# Substitutions in an antibody Fv against ribosomal silencing factor RsfS

Target, RsfS: MDSRAKALLAARAADEKKAKDVVILDIQHLTPLCDYFVIASGNSGIQVRAIAEAVEGRLAEAGFSLDHREGKNDAGWMLLDYGDVVIHIFIEERRAFYDLERLWGDAKRIETGFA

Starting Fv, numbered sequentially along each chain: VH: QVQLVQSGAEVKKPGSSVKVSCKASGGTINFLTVSWVRQAPGQGLEYLGEVLPVISRTNYNKKFKGRVTITADKSTSTAYMELSSLRSEDTAVYYCARPGGGPVGPGRPMGYWGQGTMVTVSS VL: DVVMTQSPLSLPVTLGQPASISCRSSQSVVNKNGNTLLNWFQQRPGQSPRRLIYKGSDRDSGVPDRFSGSGSGTDFTLKISRVEAEDVGVYYCMQFIQSTITFGQGTKLEIK

Predicted complex (target, then binder):
């Protein structure tokens, strides 16, 4: 399975659930542990969870197994680990605080085509 | 600035284990890889493994055949390396390192290094 | 594992003269996206290693422009155009194309 295609599918699922500022970071050249981060924002902890569930459902339909989930007791951040693709969904305050895009600033941004 | 501060020097007997800590200050390591590298006296650098704490994913140099365990405590922004079944040839300075440095992207491997921890294995 | 072979292992240099260090990998260190996954490190006496060059040729922030990296595929070179006293130390190349990261043996640069 192509990890880029998995990342694009996750990003589309997030966008379809009205996530904001959906970004794909290609980190393949920066670490052997993961190929892509998908980062998106929700308006509230409730929407963050709803987006995460939509992404999980869509990836399950495509045959991808979730390795790990975090953030069940943290309404401001959800993480979905699919091995080579890791999805982060934040409320904007948490996204700005952790600033993964700056931390991984040498990552290549992948065009999604829907923003 | 981000600093990596390692635990102090250790003297160990053959067959025992050692656990070295690496604590980040001035930032978190949770979303970044932490690598472990050792250097025997007068010798070169040897990779042990690494962890990406946010997903608890590790990679190990197979040369050590499971003697190395690398973990992280996300709440304290601290990584750990444990080496078991110690032998005299494990006498080395053990370093932790993380990607980056500078104002943009710490994604390049091993940009910041800890000060090193001397581990001496002697009978 | 990818074997990294450096030469020379010992490099005495007169102050102000150029120095050149070779690193050869047992297989290509260029990934599917065309990125060269090779770094150069300097270790001064008594210090932790310091990254000098990434992507085979790009200088890290704060690295003097007398340091340059070049090469492709399996053959890489670190050059110092004019050696200064502060350049004394051991230089390592490192690959991370595979999950097990490996270093060259090191090249000890000394002022003669």
């Amino acid at each position: 399975m192509d990890s880029r295609a998995k990342a694009l599918l996750a990003a589309r699922a997030a966008d379809e659930k009205k996530a904001k500022d959906v970004v794909i970071l290609d980190i393949q050249h920066l670490t052997p542990l993961c190929d892509y981060f998908v980062i998106a924002s929700g308006n509230s902890g409730i929407q963050v969870r709803a987006i995460a569930e939509a992404v999980e459902g869509r990836l399950a339909e495509a045959g991808f197994s979730l390795d790990h989930r975090e953030g069940k007791n943290d309404a401001g951040w959800m993480l979905l680990d699919y091995g080579d693709v890791v999805i982060h969904i934040f409320i904007e305050e948490r996204r700005a605080f952790y600033d993964l895009e700056r931390l991984w600033g040498d990552a290549k941004r992948i065009e999604t085509g829907f923003a | 600035q981000v600093q990596l501060v390692q635990s102090g020097a250790e003297v160990k007997k053959p067959g025992s284990s050692v656990k070295v800590s690496c604590k980040a200050s001035g930032g978190t390591i949770n979303f970044l890889t932490v690598s472990w590298v050792r250097q025997a006296p007068g010798q070169g650098l040897e990779y042990l493994g690494e962890v990406l704490p946010v997903i608890s994913r590790t990679n190990y140099n197979k040369k050590f055949k499971g003697r190395v365990t690398i973990t992280a405590d996300k709440s304290t922004s601290t990584a750990y390396m444990e080496l078991s079944s110690l032998r005299s040839e494990d006498t080395a300075v053990y370093y932790c390192a993380r990607p980056g440095g500078g104002p943009v992207g710490p994604g390049r491997p091993m940009g910041y290094w800890g000060q090193g921890t001397m581990v001496t294995v002697s009978s | 594992d990818v074997v990294m072979t450096q030469s020379p292992l010992s490099l005495p240099v007169t102050l102000g003269q150029p120095a050149s260090i070779s690193c050869r990998s047992s297989q290509s260190v260029v990934n599917k996206n065309g990125n060269t996954l090779l770094n150069w490190f300097q270790q001064r006496p008594g210090q932790s290693p310091r990254r000098l060059i990434y992507k085979g040729s790009d200088r890290d922030s704060g690295v003097p422009d007398r340091f340059s990296g070049s090469g492709s595929g399996t053959d890489f070179t670190l050059k110092i155009s004019r050696v200064e006293a502060e350049d004394v130390g051991v230089y390592y190349c490192m690959q991370f194309i595979q999950s097990t990261i490996t270093f060259g043996q090191g090249t000890k640069l000394e002022i003669k």

All structures and outcomes described here are computed predictions, and none comes from an experiment.

## Trial 1: VH R57->V and VL K32->S

VH R57, in CDR-H2, forms salt bridges with target D67 and D81, and lies against target L33 and G83 while hydrogen bonding to their backbones. VL K32, in CDR-L1, only grazes target Q28. With valine and serine in their places, predicted affinity falls sharply, and the starting Fv remains the working design.

The variant cannot be placed reliably on the target. Loss of the arginine's polar network is the likelier cause, although this trial does not separate the substitutions.

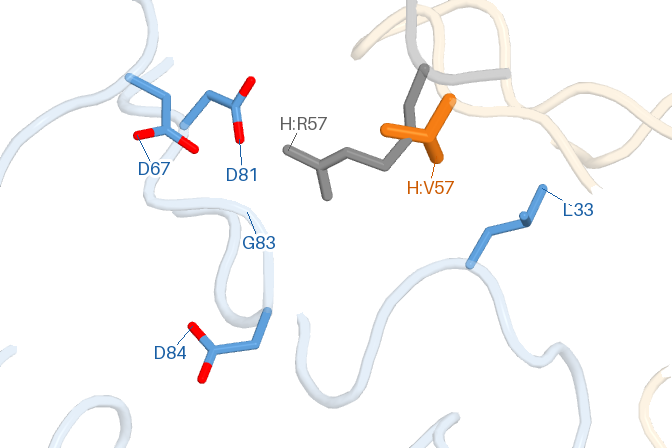
VH R57->V near target L33, D67, D81 and G83, with the old side chain gray, the new one orange and target residues blue. Dashes in these pictures mark polar contacts in a single prediction; only those that persist from model to model count as bonds in the text.

## Trial 2: VH P106->I

VH P106, in CDR-H3, rests against target L103. Isoleucine leaves predicted affinity about level and is not kept.

The new side chain reaches target R102 as well as L103, so extra side-chain contact here seems to bring little net benefit.

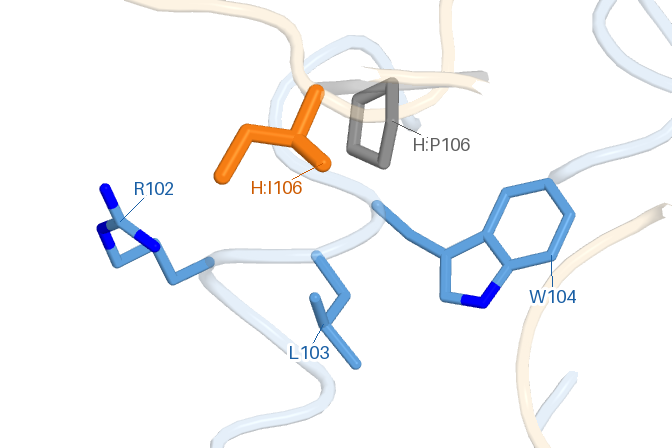
VH P106->I beside target R102, L103 and W104.

## Trial 3: VH G105->K

VH G105, also in CDR-H3, makes only glancing contact with target G105 and D106. Predicted affinity falls with lysine, so glycine stays.

No dependable pose emerges to explain this. Although lysine could in principle pair with target D106, the loop may need the small size or backbone freedom of glycine.

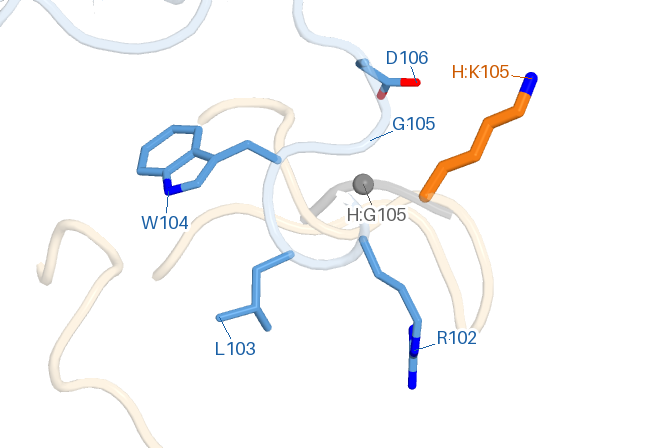
VH G105->K alongside target residues R102 through D106.

## Trial 4: VH R57->F

Phenylalanine replaces the arginine that bridges target D67 and D81, with no other substitution. The result is a large fall in predicted affinity, and the working design is unchanged.

The modelled complex is too uncertain to read contacts from. A phenyl ring could cover target L33, but it has neither a charge for the aspartates nor donors for the backbone, which probably accounts for the loss.

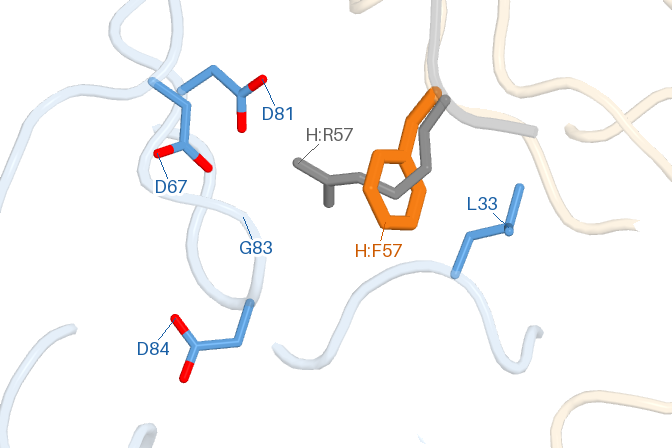
VH R57->F with target L33, D67, D81 and G83.

## Trial 5: VH R57->Y

Tyrosine puts a ring with a hydroxyl where VH R57 bonds to the two target aspartates and the backbone of target L33 and G83. Predicted affinity falls steeply, and arginine is retained.

Again there is no trustworthy pose. Valine, phenylalanine and tyrosine are all neutral, suggesting that this acidic site favors a positive charge with several hydrogen bond donors.

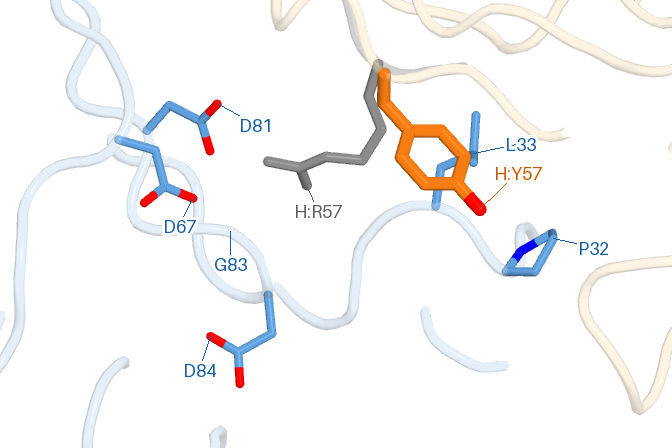
VH R57->Y, laid onto the working design's pose, near target L33, D67, D81 and G83.

## Trial 6: VH P106->G

Glycine removes the proline ring that touches target L103. Predicted affinity rises greatly, and this variant becomes the working design.

The backbone of VH G106 now hydrogen bonds to the backbone of target G105 and D106. Contacts of VH T33 with target L33 and of VH R108 with target L30 are lost. Proline lacks an amide hydrogen, but isoleucine has one and brings no gain, so glycine's flexibility is probably what lets the two main chains pair.

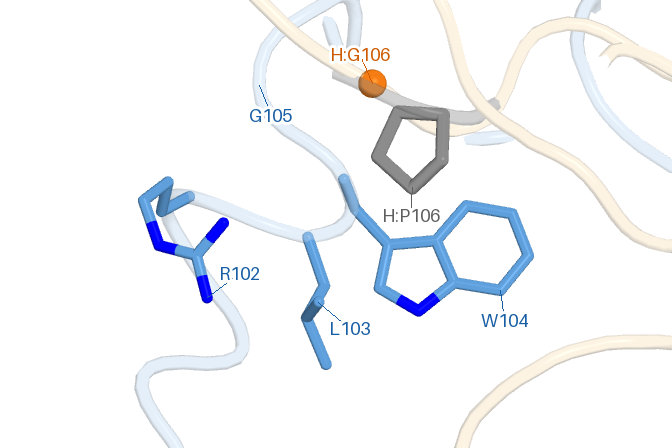
VH P106->G next to target R102, L103, W104 and G105.

## Trial 7: VH I55->H

VH I55, in CDR-H2, sits on the target's strand residues L79, D81 and V86. With histidine, predicted affinity falls, and the substitution is dropped.

Histidine still meets target D81 and V86 but leaves L79. VH R57 also loses its hydrogen bond to target G83, while VH T33 regains target L33. A flat, polar ring seems to fit this largely aliphatic patch less well, and may unsettle the nearby arginine.

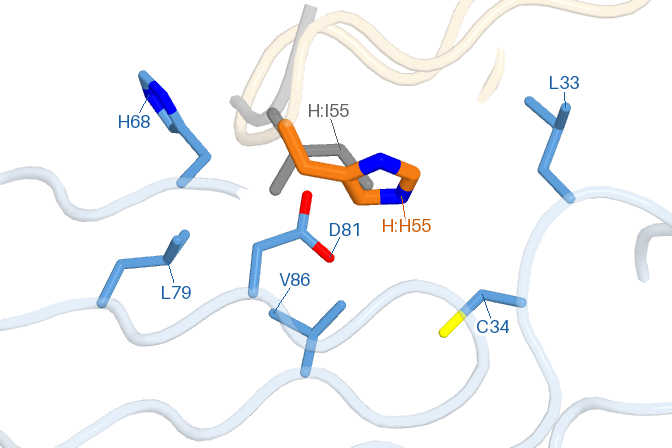
VH I55->H among target L33, L79, D81 and V86.

## Trial 8: VL N31->D and VL F96->Q

VL N31, in CDR-L1, brushes target Q28 and H29, and VL F96, in CDR-L3, only just reaches H29. Predicted affinity rises for the pair, and both enter the working design.

VL Q96 hydrogen bonds to the backbone of target H29, whereas VL D31 stays peripheral. Elsewhere, VH E50 gains a hydrogen bond to target T31, VL S99 meets target P32 and VH V104 meets target G105, while VH P109 leaves target L30. The glutamine amide is a plausible source of the gain, but neither substitution is tested alone.

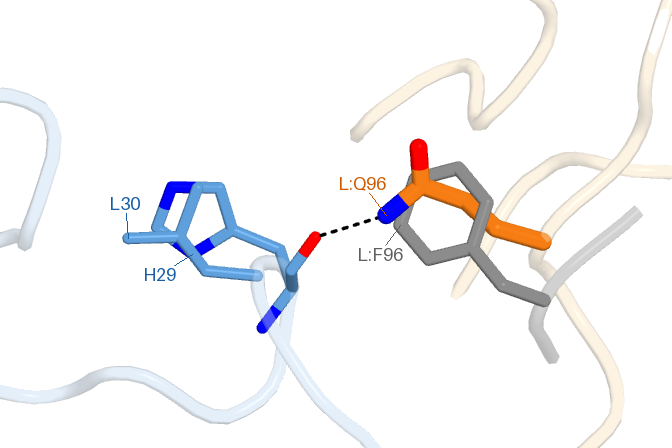
VL F96->Q beside target H29 and L30.

## Trial 9: VH R108->K

VH R108, in CDR-H3, lies against target D106 and forms a salt bridge with it. On exchange for lysine, predicted affinity falls, so the working design stands.

Lysine keeps both interactions, and the local contacts do not explain the result. Farther away, VH V104 loses target G105 and VL N35 loses target H29, while VH T33 and VH L52 pick up target T31 and L33, respectively. Charge alone is apparently not what this position needs.

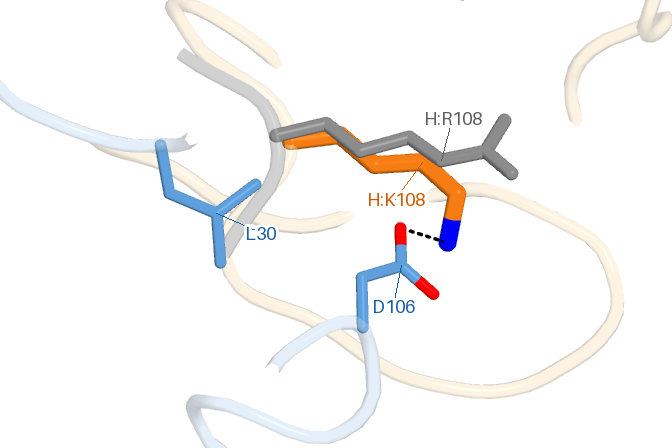
VH R108->K with target L30 and D106.

## Trial 10: VH R108->Y and VL I101->Y

Tyrosines replace VH R108, the salt-bridge partner of target D106, and VL I101, a CDR-L3 residue with no consistent target contact. Together they make predicted affinity rise, and both are carried forward.

VH Y108 lies across target H29, L30 and D106 and hydrogen bonds to the aspartate. VL Y101 lightly touches target L30, T31 and P32. VH G102 gains a main-chain hydrogen bond with target R102, VH T33 meets target T31, and VH N59 replaces VH E50 against target P32. VH V104 loses target G105.

A broad, flat hydrogen bond donor may suit VH 108, which would also fit arginine outranking lysine. The share owed to VL Y101 remains unknown.

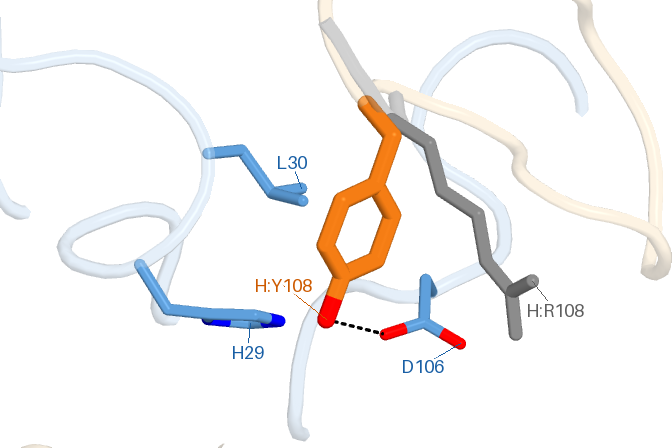
VH R108->Y against target H29, L30 and D106.

## Trial 11: VH G106->S and VH Y108->W

VH G106 pairs with the backbone of target D106, while VH Y108 bonds to that residue and covers target H29 and L30. Predicted affinity holds roughly steady with serine and tryptophan, and neither is adopted.

Serine preserves the backbone bond and adds contact with target G105, and tryptophan reproduces the tyrosine's contacts. The bond between VH G102 and target R102 disappears. Both substitutions look tolerated, though opposing effects could be cancelling.

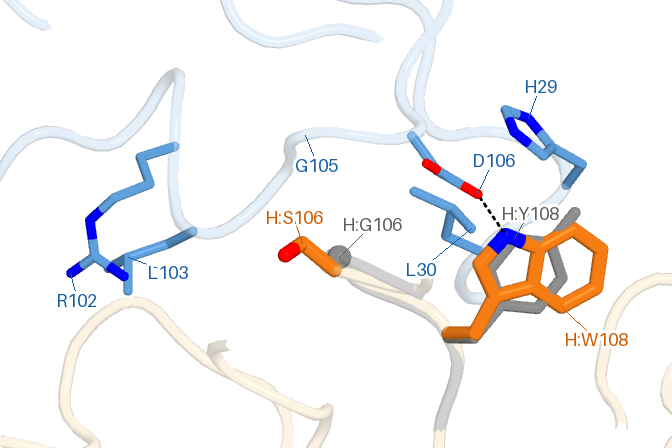
VH G106->S and VH Y108->W near target H29, L30, G105 and D106.

## Trial 12: VH L32->A

In the working design, VH L32 of CDR-H1 contacts target L103. Shortening it to alanine makes little difference to predicted affinity, and leucine stays.

Alanine still reaches target L103, suggesting that the outer part of the leucine contributes little.

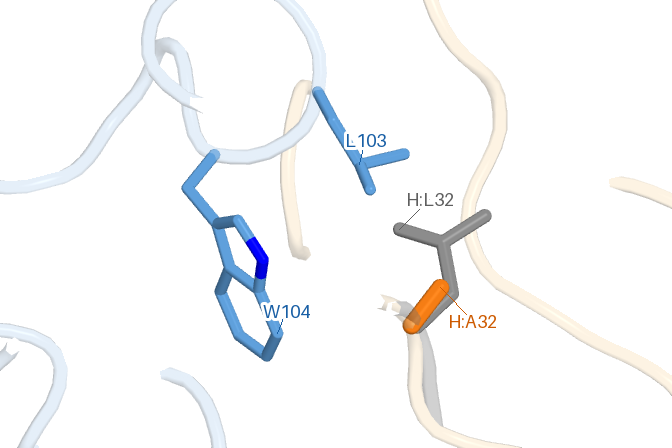
VH L32->A beside target L103 and W104.

## Trial 13: VH T33->R and VH G106->W

VH T33, in CDR-H1, touches target T31, and VH G106 holds its main-chain bond to target D106. With arginine and tryptophan, predicted affinity falls a long way, and both are set aside.

Each new residue makes more contacts than the old one. VH R33 hydrogen bonds to target T31 and the backbone of L30, while VH W106 keeps the main-chain pairing and spreads over target R102, L103 and G105. However, target D106 loses its hydrogen bond with VH Y108 and its salt bridge with VL K55, and VH G102 no longer bonds to target R102. Added bulk at either or both positions probably displaces these neighbors.

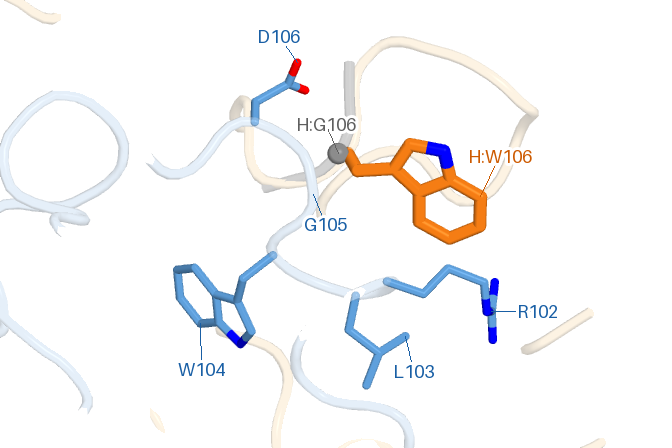
VH G106->W along target residues R102 through D106.

## Trial 14: VH L32->R and VL N35->I

VH L32 leans on target L103, and VL N35, in CDR-L1, on target H29. Predicted affinity is essentially unchanged by arginine and isoleucine, so the working design takes neither.

VH R32 only skims target L103 and W104, while VL I35 maintains contact with target H29. VH T33 loses target T31, and the VL K55 salt bridge to target D106 breaks. Losing that bridge is therefore unlikely to explain trial 13 by itself.

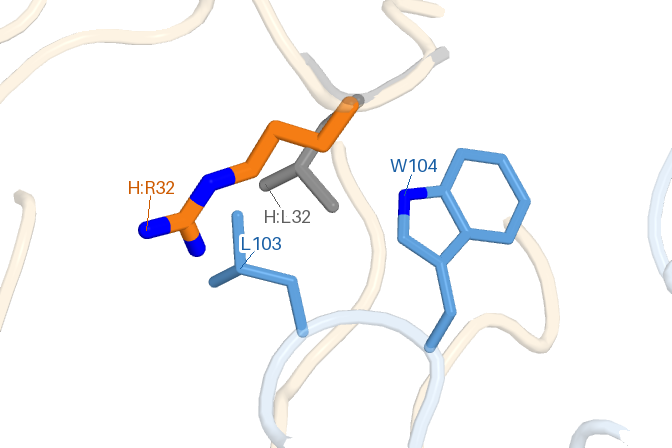
VH L32->R near target L103 and W104.

## The final design and what the predictions favor

The best design is that of trial 10, with predicted affinity far above the start. It carries VH P106->G and R108->Y, together with VL N31->D, F96->Q and I101->Y.

Final Fv: VH: QVQLVQSGAEVKKPGSSVKVSCKASGGTINFLTVSWVRQAPGQGLEYLGEVLPVISRTNYNKKFKGRVTITADKSTSTAYMELSSLRSEDTAVYYCARPGGGPVGGGYPMGYWGQGTMVTVSS VL: DVVMTQSPLSLPVTLGQPASISCRSSQSVVDKNGNTLLNWFQQRPGQSPRRLIYKGSDRDSGVPDRFSGSGSGTDFTLKISRVEAEDVGVYYCMQQIQSTYTFGQGTKLEIK

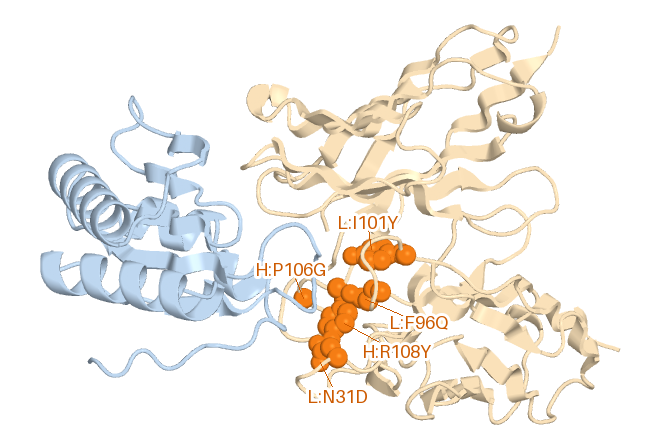
The final complex, with RsfS pale blue, the Fv pale orange and side chains that differ from the start as orange spheres.

Against the target's strands, the predictions favor hydrophobic side chains next to an arginine. VH R57 pairs with target D81 and bonds to the backbone of L33 and G83, and aliphatic VH I55 covers target L79 and V86. VH V54 lies on target W77 and L79, and VH F31 on target W77, H88, Y98 and L100, though neither position is varied.

Along target R102 to D106, the models favor a flexible CDR-H3 that bonds through its main chain, using glycines at VH 102, 106 and 107. VH 108 appears best served by an aromatic hydrogen bond donor, tyrosine or tryptophan, spanning target H29, L30 and D106. The target's H29 to P32 loop takes polar partners, VL Q96 and VH E50, although the evidence for glutamine, like that for the aromatics, comes from paired substitutions.

The predictions argue against neutral replacements for VH R57, histidine at VH 55, lysine at VH 105 or 108, proline or isoleucine at VH 106, and large residues at VH 33 and 106 together. VH 32 and VL 35 appear more permissive. Extra contacts alone do not reliably raise predicted affinity, especially when they come at the cost of neighboring hydrogen bonds.